The starting design is a 92-residue minibinder that lays its second strand alongside a strand of its target, an Sm domain-containing protein from the Asgard group. Two binder helices add side-chain contacts around that pairing. Nothing here is measured in a lab: the structures are computed, and each outcome is a model's judgement of the predicted interface.

Target sequence: MNYQMAAYNSQPINRLRKAHNNFIGIKLKDNREYRGYLDAQDQHMNIVLRNAMEFYKGEKIAAYGKVFIRGNNIVWIQIDLTAEK

Starting binder: SSSEWPPLFNLTVKDKNGKVKEQNVIFFFEELEERFEEFMEENGGDENSLEAFLAPIVEELAAEMDGEFDKERLQREMEERFREFMEERRRQ

Computed backbone of the complex, before any changes:
């Protein structure tokens, strides 16, 4: 019985693909956090965010039109955040 | 050969208005494994080290989450799945 494995294999990529243009949060290993709209992703979880905000130690420190995030720097992704002004 | 996708966690989150929603979080266990190995080298780890390593990560997520979720349940689930992940990598 392998339905748990099938869900595991397809679930993150399907979830991320369905989150295109959604507001998401990404935590990096250097403790920076980015929040922005998901613009693109690939099978290695490299991610492009649009209208991104960068946070460090809980403070917004920068904003970008687009940011590219390598998958190997990611600690977690929060899908379907509520956008804040 | 098998899946390279990170584990997906589903959290039940209650916002400050009492509204309940589900939040999906993807944890990147390969990155956590590298950090855990560094944690063990720096702290002279023992059998309780995984709990000590993961607890601050769960607390940090909770601080960034807009709402409350069952931290102890997430901690327990992360410990179980992360331990299984590390065991599978040793068998290969």
């Amino acid at each position: 019985m392998n339905y748990q494995m099938a869900a595991y294999n397809s679930q993150p990529i399907n979830r991320l693909r369905k989150a295109h243009n959604n507001f998401i949060g990404i935590k990096l290993k250097d403790n920076r956090e980015y929040r922005g709209y998901l613009d693109a992703q690939d099978q290695h979880m490299n991610i492009v965010l649009r209208n991104a905000m960068e946070f460090y130690k809980g403070e917004k420190i920068a904003a970008y039109g687009k940011v590219f995030i390598r998958g190997n720097n990611i600690v977690w992704i929060q899908i379907d955040l509520t956008a804040e002004k | 050969s098998s899946s390279e996708w990170p584990p997906l966690f589903n959290l039940t989150v209650k916002d400050k208005n009492g509204k309940v929603k589900e939040q999906n979080v993807i944890f990147f266990f390969e990155e956590l494994e590298e950090r855990f190995e560094e944690f063990m080298e720096e702290n002279g780890g023992d059998e309780n080290s995984l709990e000590a390593f993961l607890a601050p990560i769960v607390e940090e997520l909770a601080a960034e989450m807009d709402g409350e979720f069952d931290k102890e349940r997430l901690q327990r689930e992360m410990e179980e799945r992360f331990r299984e992940f590390m065991e599978e990598r040793r068998r290969q």

The binder's Asn24, Ile26 and Phe28 form backbone hydrogen bonds with the target's Ile79, Ile77 and Val75, respectively. Between them, binder Val25 and Phe27 point toward target Trp76, as do Ile57, Glu60 and Leu61 from the binder's second helix. From the first helix, binder Glu31 rests against target Lys29. This is our initial working design, and a variant takes its place only by scoring above it.

The first variant, Asn24Tyr/Ile57Tyr, scores far below the starting design. Binder Asn24 originally hydrogen-bonds to target Arg15 and lies against target Ile79, while binder Ile57 contacts target Trp76. With both tyrosines present, the binder cannot be placed reliably, so there are no new contacts to read. The large rings may crowd the interface, but we cannot tell which mutation is responsible. Neither is kept.

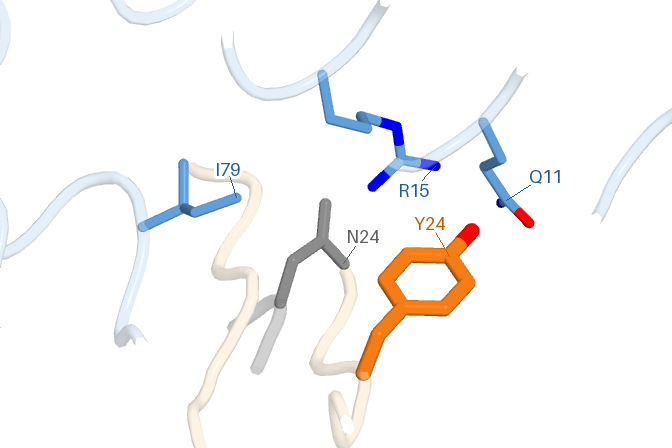
Asn24Tyr laid onto the earlier design's pose, with the old side chain in gray, the new one in orange, and target Gln11, Arg15 and Ile79 in blue. In every panel, a dashed line is a polar contact in that particular model; some don't hold up in repeat predictions, and the text doesn't count them.

With Gln23Val/Arg35Lys, predicted affinity rises. On the pairing strand, binder position 23 trades a hydrogen bond to the backbone of target Ile79 for packing against target Asp80. In the binder's first helix, Arg35 only grazes target Val75, and the lysine grazes both that residue and target Lys29. Nearby, binder Lys21 gains a salt bridge to target Asp80 and a contact with target Thr82, and binder Glu22 pairs its backbone with target Leu81. Valine favors strands and may help order this stretch, although its effect is not separated from the lysine's. Both mutations enter the working design.

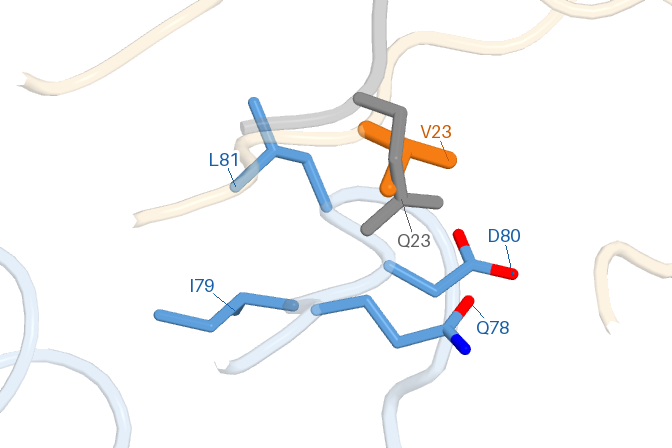
Gln23Val beside target Gln78, Ile79, Asp80 and Leu81.

Glu31Thr, in the binder's first helix, outperforms the working design in silico. The glutamate contacts target Asn72 and forms a salt bridge with target Lys29. Threonine still touches Lys29, but also nestles against target Ile74 and Val75 and hydrogen-bonds to the Ile74 backbone. A short side chain with both a methyl and a hydroxyl seems well suited to a spot where nonpolar groups adjoin exposed backbone. The contacts just gained by binder Lys21 and Glu22 disappear, so the improved prediction does not depend on them. We carry Thr31 forward.

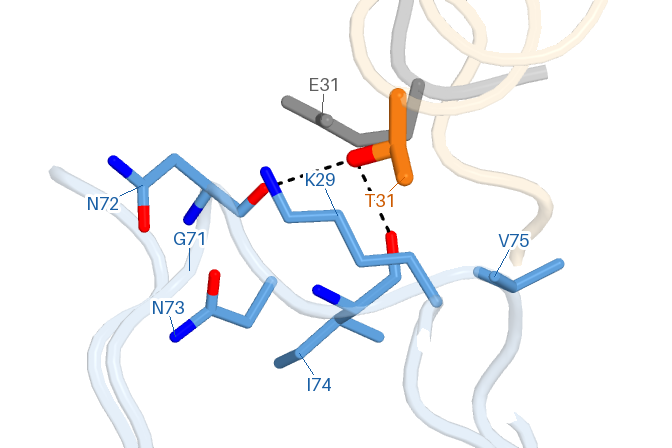
Glu31Thr with target Lys29, Asn72, Ile74 and Val75.

Next comes Phe28Arg, which leaves computed binding about where it was. On the binder's pairing strand, the phenylalanine sits among target Met45, Ile74, Val75 and Ile77. Arginine keeps Met45 and Ile74, reaches target Gly71 and Asn72, and hydrogen-bonds to the Gly71 backbone. The backbone bond to target Val75 survives too. Arginine's long hydrocarbon stem and new polar contact plausibly make up for the missing ring. The working design retains Phe28.

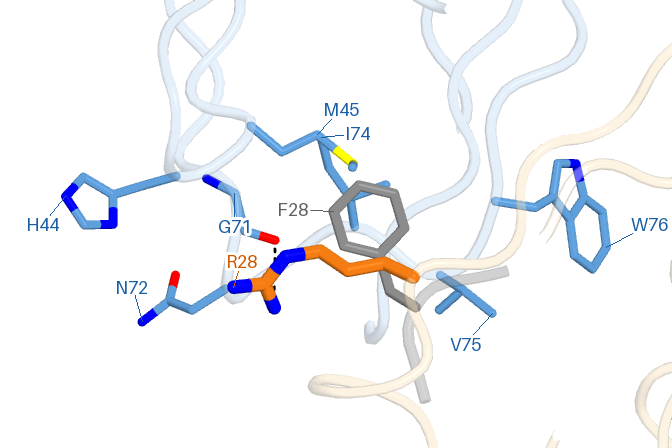
Phe28Arg among target Met45, Gly71, Asn72, Ile74 and Val75.

For Phe28Pro/Glu42Ala, predicted affinity is lower. Proline has no backbone amide hydrogen to donate, and binder position 28 loses its hydrogen bond to target Val75, keeping only a contact with target Ile74. Binder Thr31 also loses its packing against Val75. Position 42, in the binder's first helix, makes no lasting target contact as either glutamate or alanine. Suspicion falls on the proline, though this pair alone cannot establish that, and both are set aside.

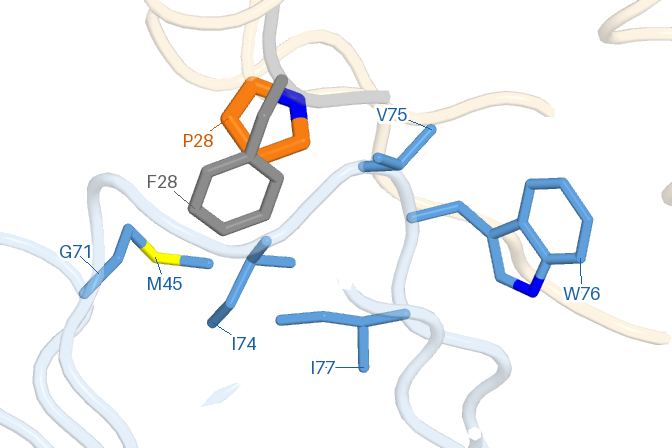
Phe28Pro with target Met45, Ile74, Val75 and Ile77.

Trp5Tyr/Phe28Pro underperforms the working design in silico. In the binder's opening loop, Trp5 only brushes target Tyr8, whereas the new tyrosine lies against target Pro12. Binder Pro28 again contacts just target Ile74 and lacks the backbone bond. The whole binder shifts, and its Ile26 loses contact with target Pro12. Whatever the new loop contact offers, the pair is a net loss and is dropped.

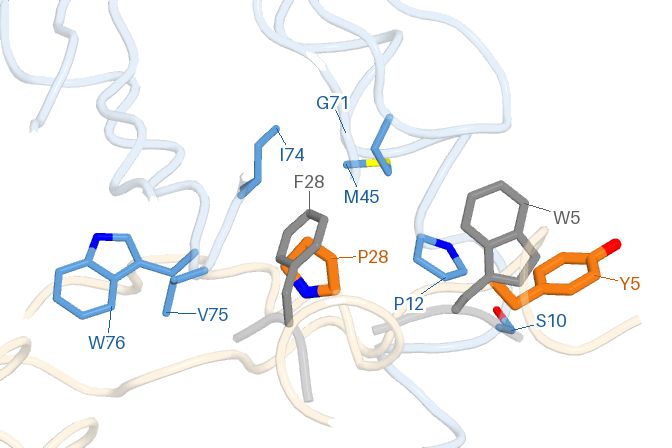
Trp5Tyr and Phe28Pro near target Ser10, Pro12, Met45, Ile74 and Val75.

With Phe28Pro alone, computed binding goes down. Once more the backbone bond to target Val75 is gone, along with packing against target Met45, Val75 and Ile77. Proline is therefore enough to cause a decline without either companion mutation. Since arginine is tolerated here, the likely requirement is an intact strand pairing and a side chain long enough to reach Met45, aromatic or otherwise. Binder Phe28 stays.

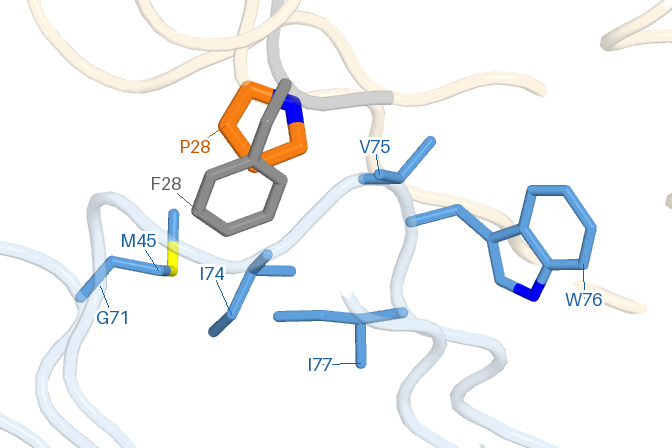
Phe28Pro beside target Met45, Gly71 and the stretch from Ile74 to Ile77.

Ser1Arg scores about level with the working design. Neither side chain finds a steady partner on the target from this position at the binder's very tip, so the added charge apparently has little to act on. The mutation is not adopted.

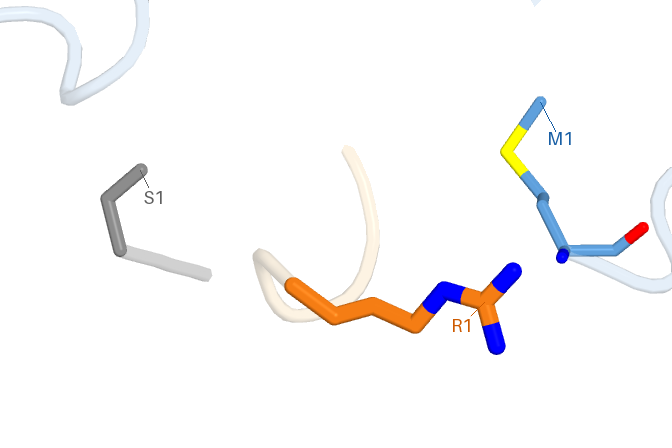
Ser1Arg and target Met1, with the old binder laid onto the new pose.

Predicted affinity is higher with Pro6Leu/Glu64Val. In the binder's opening loop, Pro6 hardly reaches target Pro12, while leucine settles against both Pro12 and target Met45. In the second helix, binder Glu64 has a salt bridge to target Lys27 but also sits near the like charge of target Glu33. Valine removes attraction and repulsion together, and only skims the target's Glu33, Arg35, Trp76 and Gln78. Better cover of a nonpolar patch is a plausible explanation, but either mutation could contribute. Both join the working design.

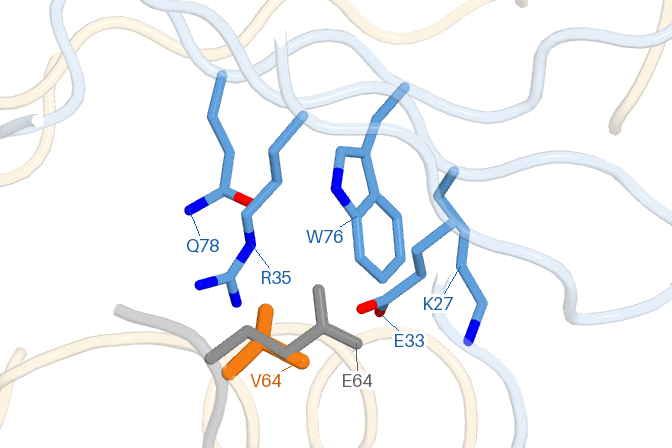
Glu64Val facing target Lys27, Glu33, Arg35, Trp76 and Gln78.

Phe27Arg sends computed binding sharply down. The binder's phenylalanine belongs to the hydrophobic cluster around target Trp76, and with arginine there the prediction yields no dependable arrangement of the complex. A charge in that cluster is probably costly, to the interface or to the binder's own fold. Notice that arginine is tolerated one residue along: neighbors on a strand point in opposite directions and meet different surroundings. We keep Phe27.

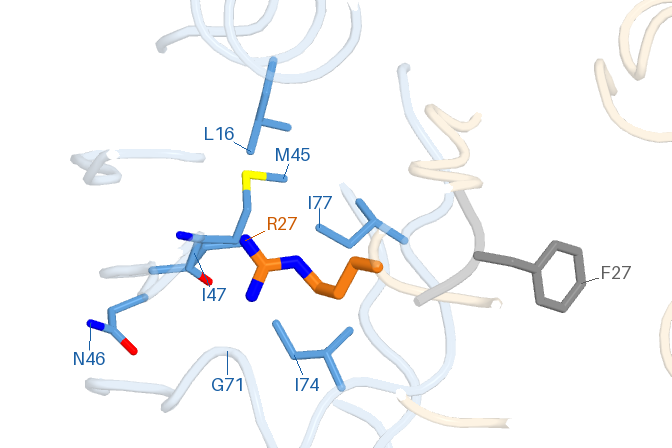
Phe27Arg laid onto the earlier design's pose, with target Leu16, Met45, Ile47, Ile74 and Ile77.

In the binder's first helix, Thr31Met/Leu32Phe scores far below the working design. Methionine touches target Lys29, Asn72 and Asn73, giving up threonine's packing against target Ile74 and Val75 and its hydrogen bond to the Ile74 backbone. Binder Phe32 makes fuller contact with Val75 than the leucine does, but the salt bridge from binder Glu34 to target Lys29 is lost. Losing the threonine's fit would agree with its earlier benefit, though the bulkier neighbor may also matter. Neither mutation goes forward.

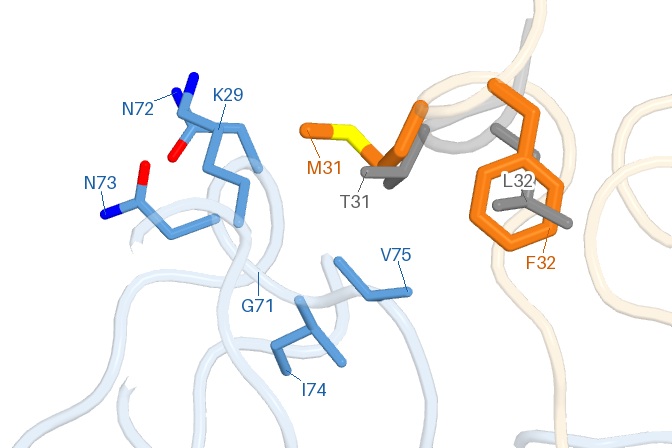
Thr31Met and Leu32Phe with target Lys29 and the stretch from Gly71 to Val75.

With Leu32Ile/Glu34His, predicted affinity falls steeply. Binder Ile32 rests on target Val75, which the leucine only brushes, while binder His34 has no steady contact to replace the glutamate's salt bridge with target Lys29. This variant and the previous one both lose that bridge, suggesting that it matters. Both also replace binder Leu32, however, so the two explanations remain entangled. The working design is unchanged.

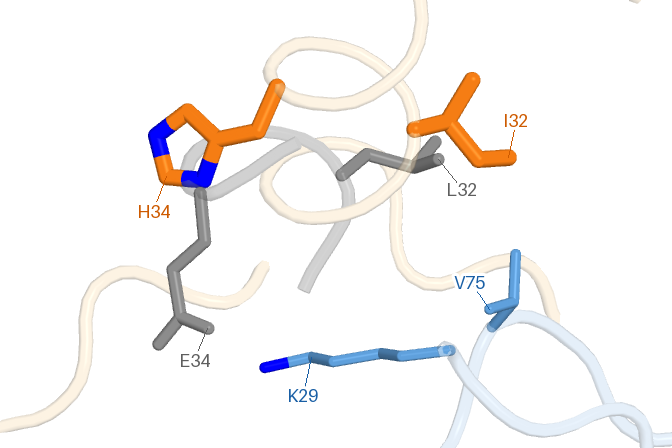
Leu32Ile and Glu34His beside target Lys29 and Val75.

Back on the pairing strand, Asn24Ala scores above the working design. By this stage the binder's asparagine offers only a backbone hydrogen bond to target Ile79, and alanine preserves it. Elsewhere, binder Leu8 gains contact with target Pro12, while binder Ile26 loses target Ile79 and binder Leu61 loses target Gln78. These contacts do not clearly explain the gain. Trimming a polar side chain with no steady partner may help, and a preference for small size would also fit the earlier tyrosine-containing variant. Ala24 is carried forward.

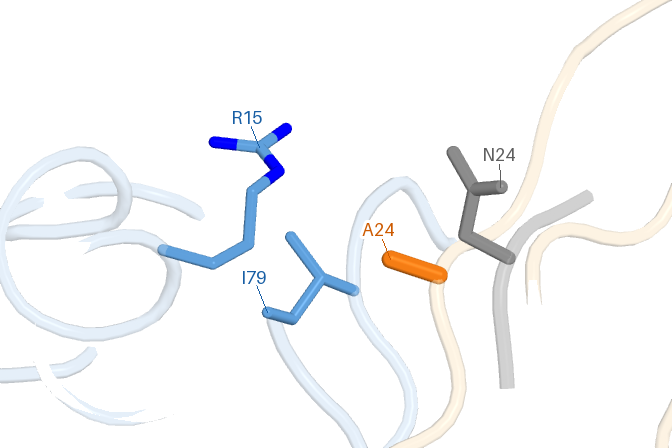
Asn24Ala next to target Arg15 and Ile79.

Glu4Gln/Glu60Asp makes no clear difference to predicted affinity. Binder position 4, in the opening loop, has no lasting target contact before or after. In the binder's second helix, the shorter Asp60 still lies against target Trp76, as the glutamate does. These conservative mutations appear to preserve what matters, and neither is taken up.

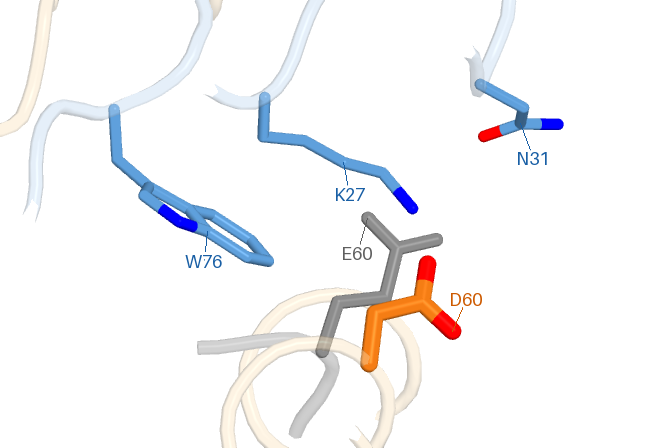
Glu60Asp with target Lys27, Asn31 and Trp76.

Val64Glu restores the binder's original residue, and computed binding holds roughly steady. In place of valine's glancing contacts, glutamate regains the salt bridge to target Lys27, hydrogen-bonds to target Gln78, and lies against target Glu33 and Trp76. Binder Leu61 also recovers its contact with Gln78. Repulsion from Glu33 and the cost of shedding water may cancel these gains. The result points to Leu6 as the likelier source of the improvement from Pro6Leu/Glu64Val, although the binder has since gained Ala24. Val64 remains.

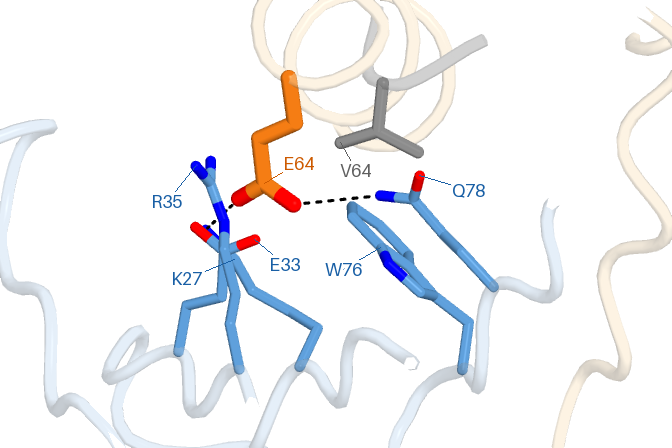
Val64Glu among target Lys27, Glu33, Arg35, Trp76 and Gln78.

Ile26Tyr underperforms in silico by a wide margin. Like the isoleucine, the binder's tyrosine touches target Pro12 and pairs its backbone with target Ile77, and it adds packing against target Arg15, Ile77 and Ile79. But binder Leu8 loses target Arg15, and binder Val25 and Ile57 both lose target Trp76. The larger ring seems to win local contacts by prying other parts of the interface apart. Ile26 is retained.

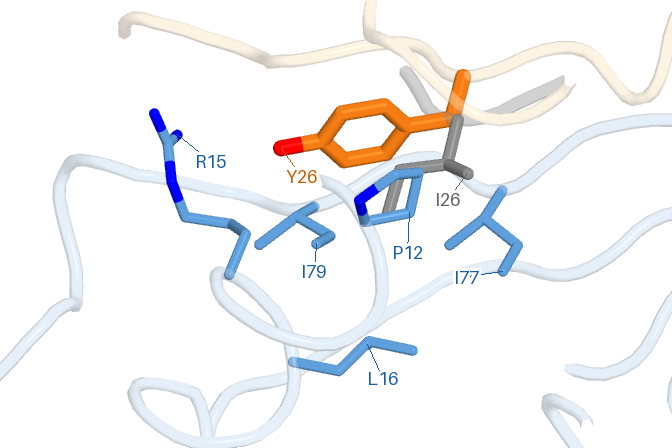
Ile26Tyr with target Pro12, Arg15, Leu16, Ile77 and Ile79.

The best design overall is therefore Pro6Leu/Gln23Val/Asn24Ala/Glu31Thr/Arg35Lys/Glu64Val. Its predicted affinity is far higher than the starting design's, and its interface is modelled with confidence.

Final binder: SSSEWLPLFNLTVKDKNGKVKEVAVIFFFETLEEKFEEFMEENGGDENSLEAFLAPIVEELAAVMDGEFDKERLQREMEERFREFMEERRRQ

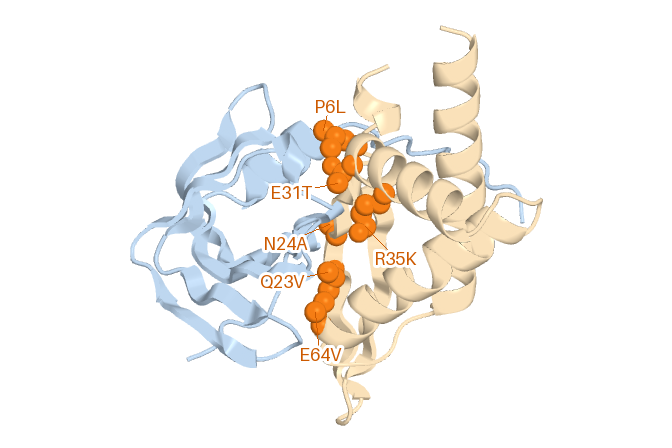
The whole final complex, with the target in pale blue, the binder in pale orange, and side chains that differ from the start as orange spheres.

What the predictions favor against this target is, first, an unbroken strand pairing from binder positions 24, 26 and 28 to target Ile79, Ile77 and Val75. That means a small residue such as alanine at 24, a compact hydrophobic one such as isoleucine at 26, and phenylalanine or arginine at 28. They also favor a nonpolar cradle for target Trp76, supplied by binder Val25, Phe27, Ile57 and Leu61, with either acidic residue at 60 alongside. Binder Leu6 and Leu8 cover target Pro12, and Leu6 extends that cover to target Met45.

In the binder's first helix, the predictions prefer threonine at 31, where it reaches the backbone of target Ile74. They support keeping binder Leu32 against target Val75 together with binder Glu34 opposite target Lys29. Binder Val23 and Lys35 are supported only as a pair, while positions 1, 4 and 64 appear tolerant of the changes tried.

The clearest things to avoid in the binder are proline at 28, arginine at 27 and tyrosine at 26. The paired tyrosines at 24 and 57 and the double mutations Thr31Met/Leu32Phe and Leu32Ile/Glu34His are also strongly disfavored. Extra contacts alone do not ensure higher predicted affinity, least of all when they cost the strand pairing or the packing around target Trp76.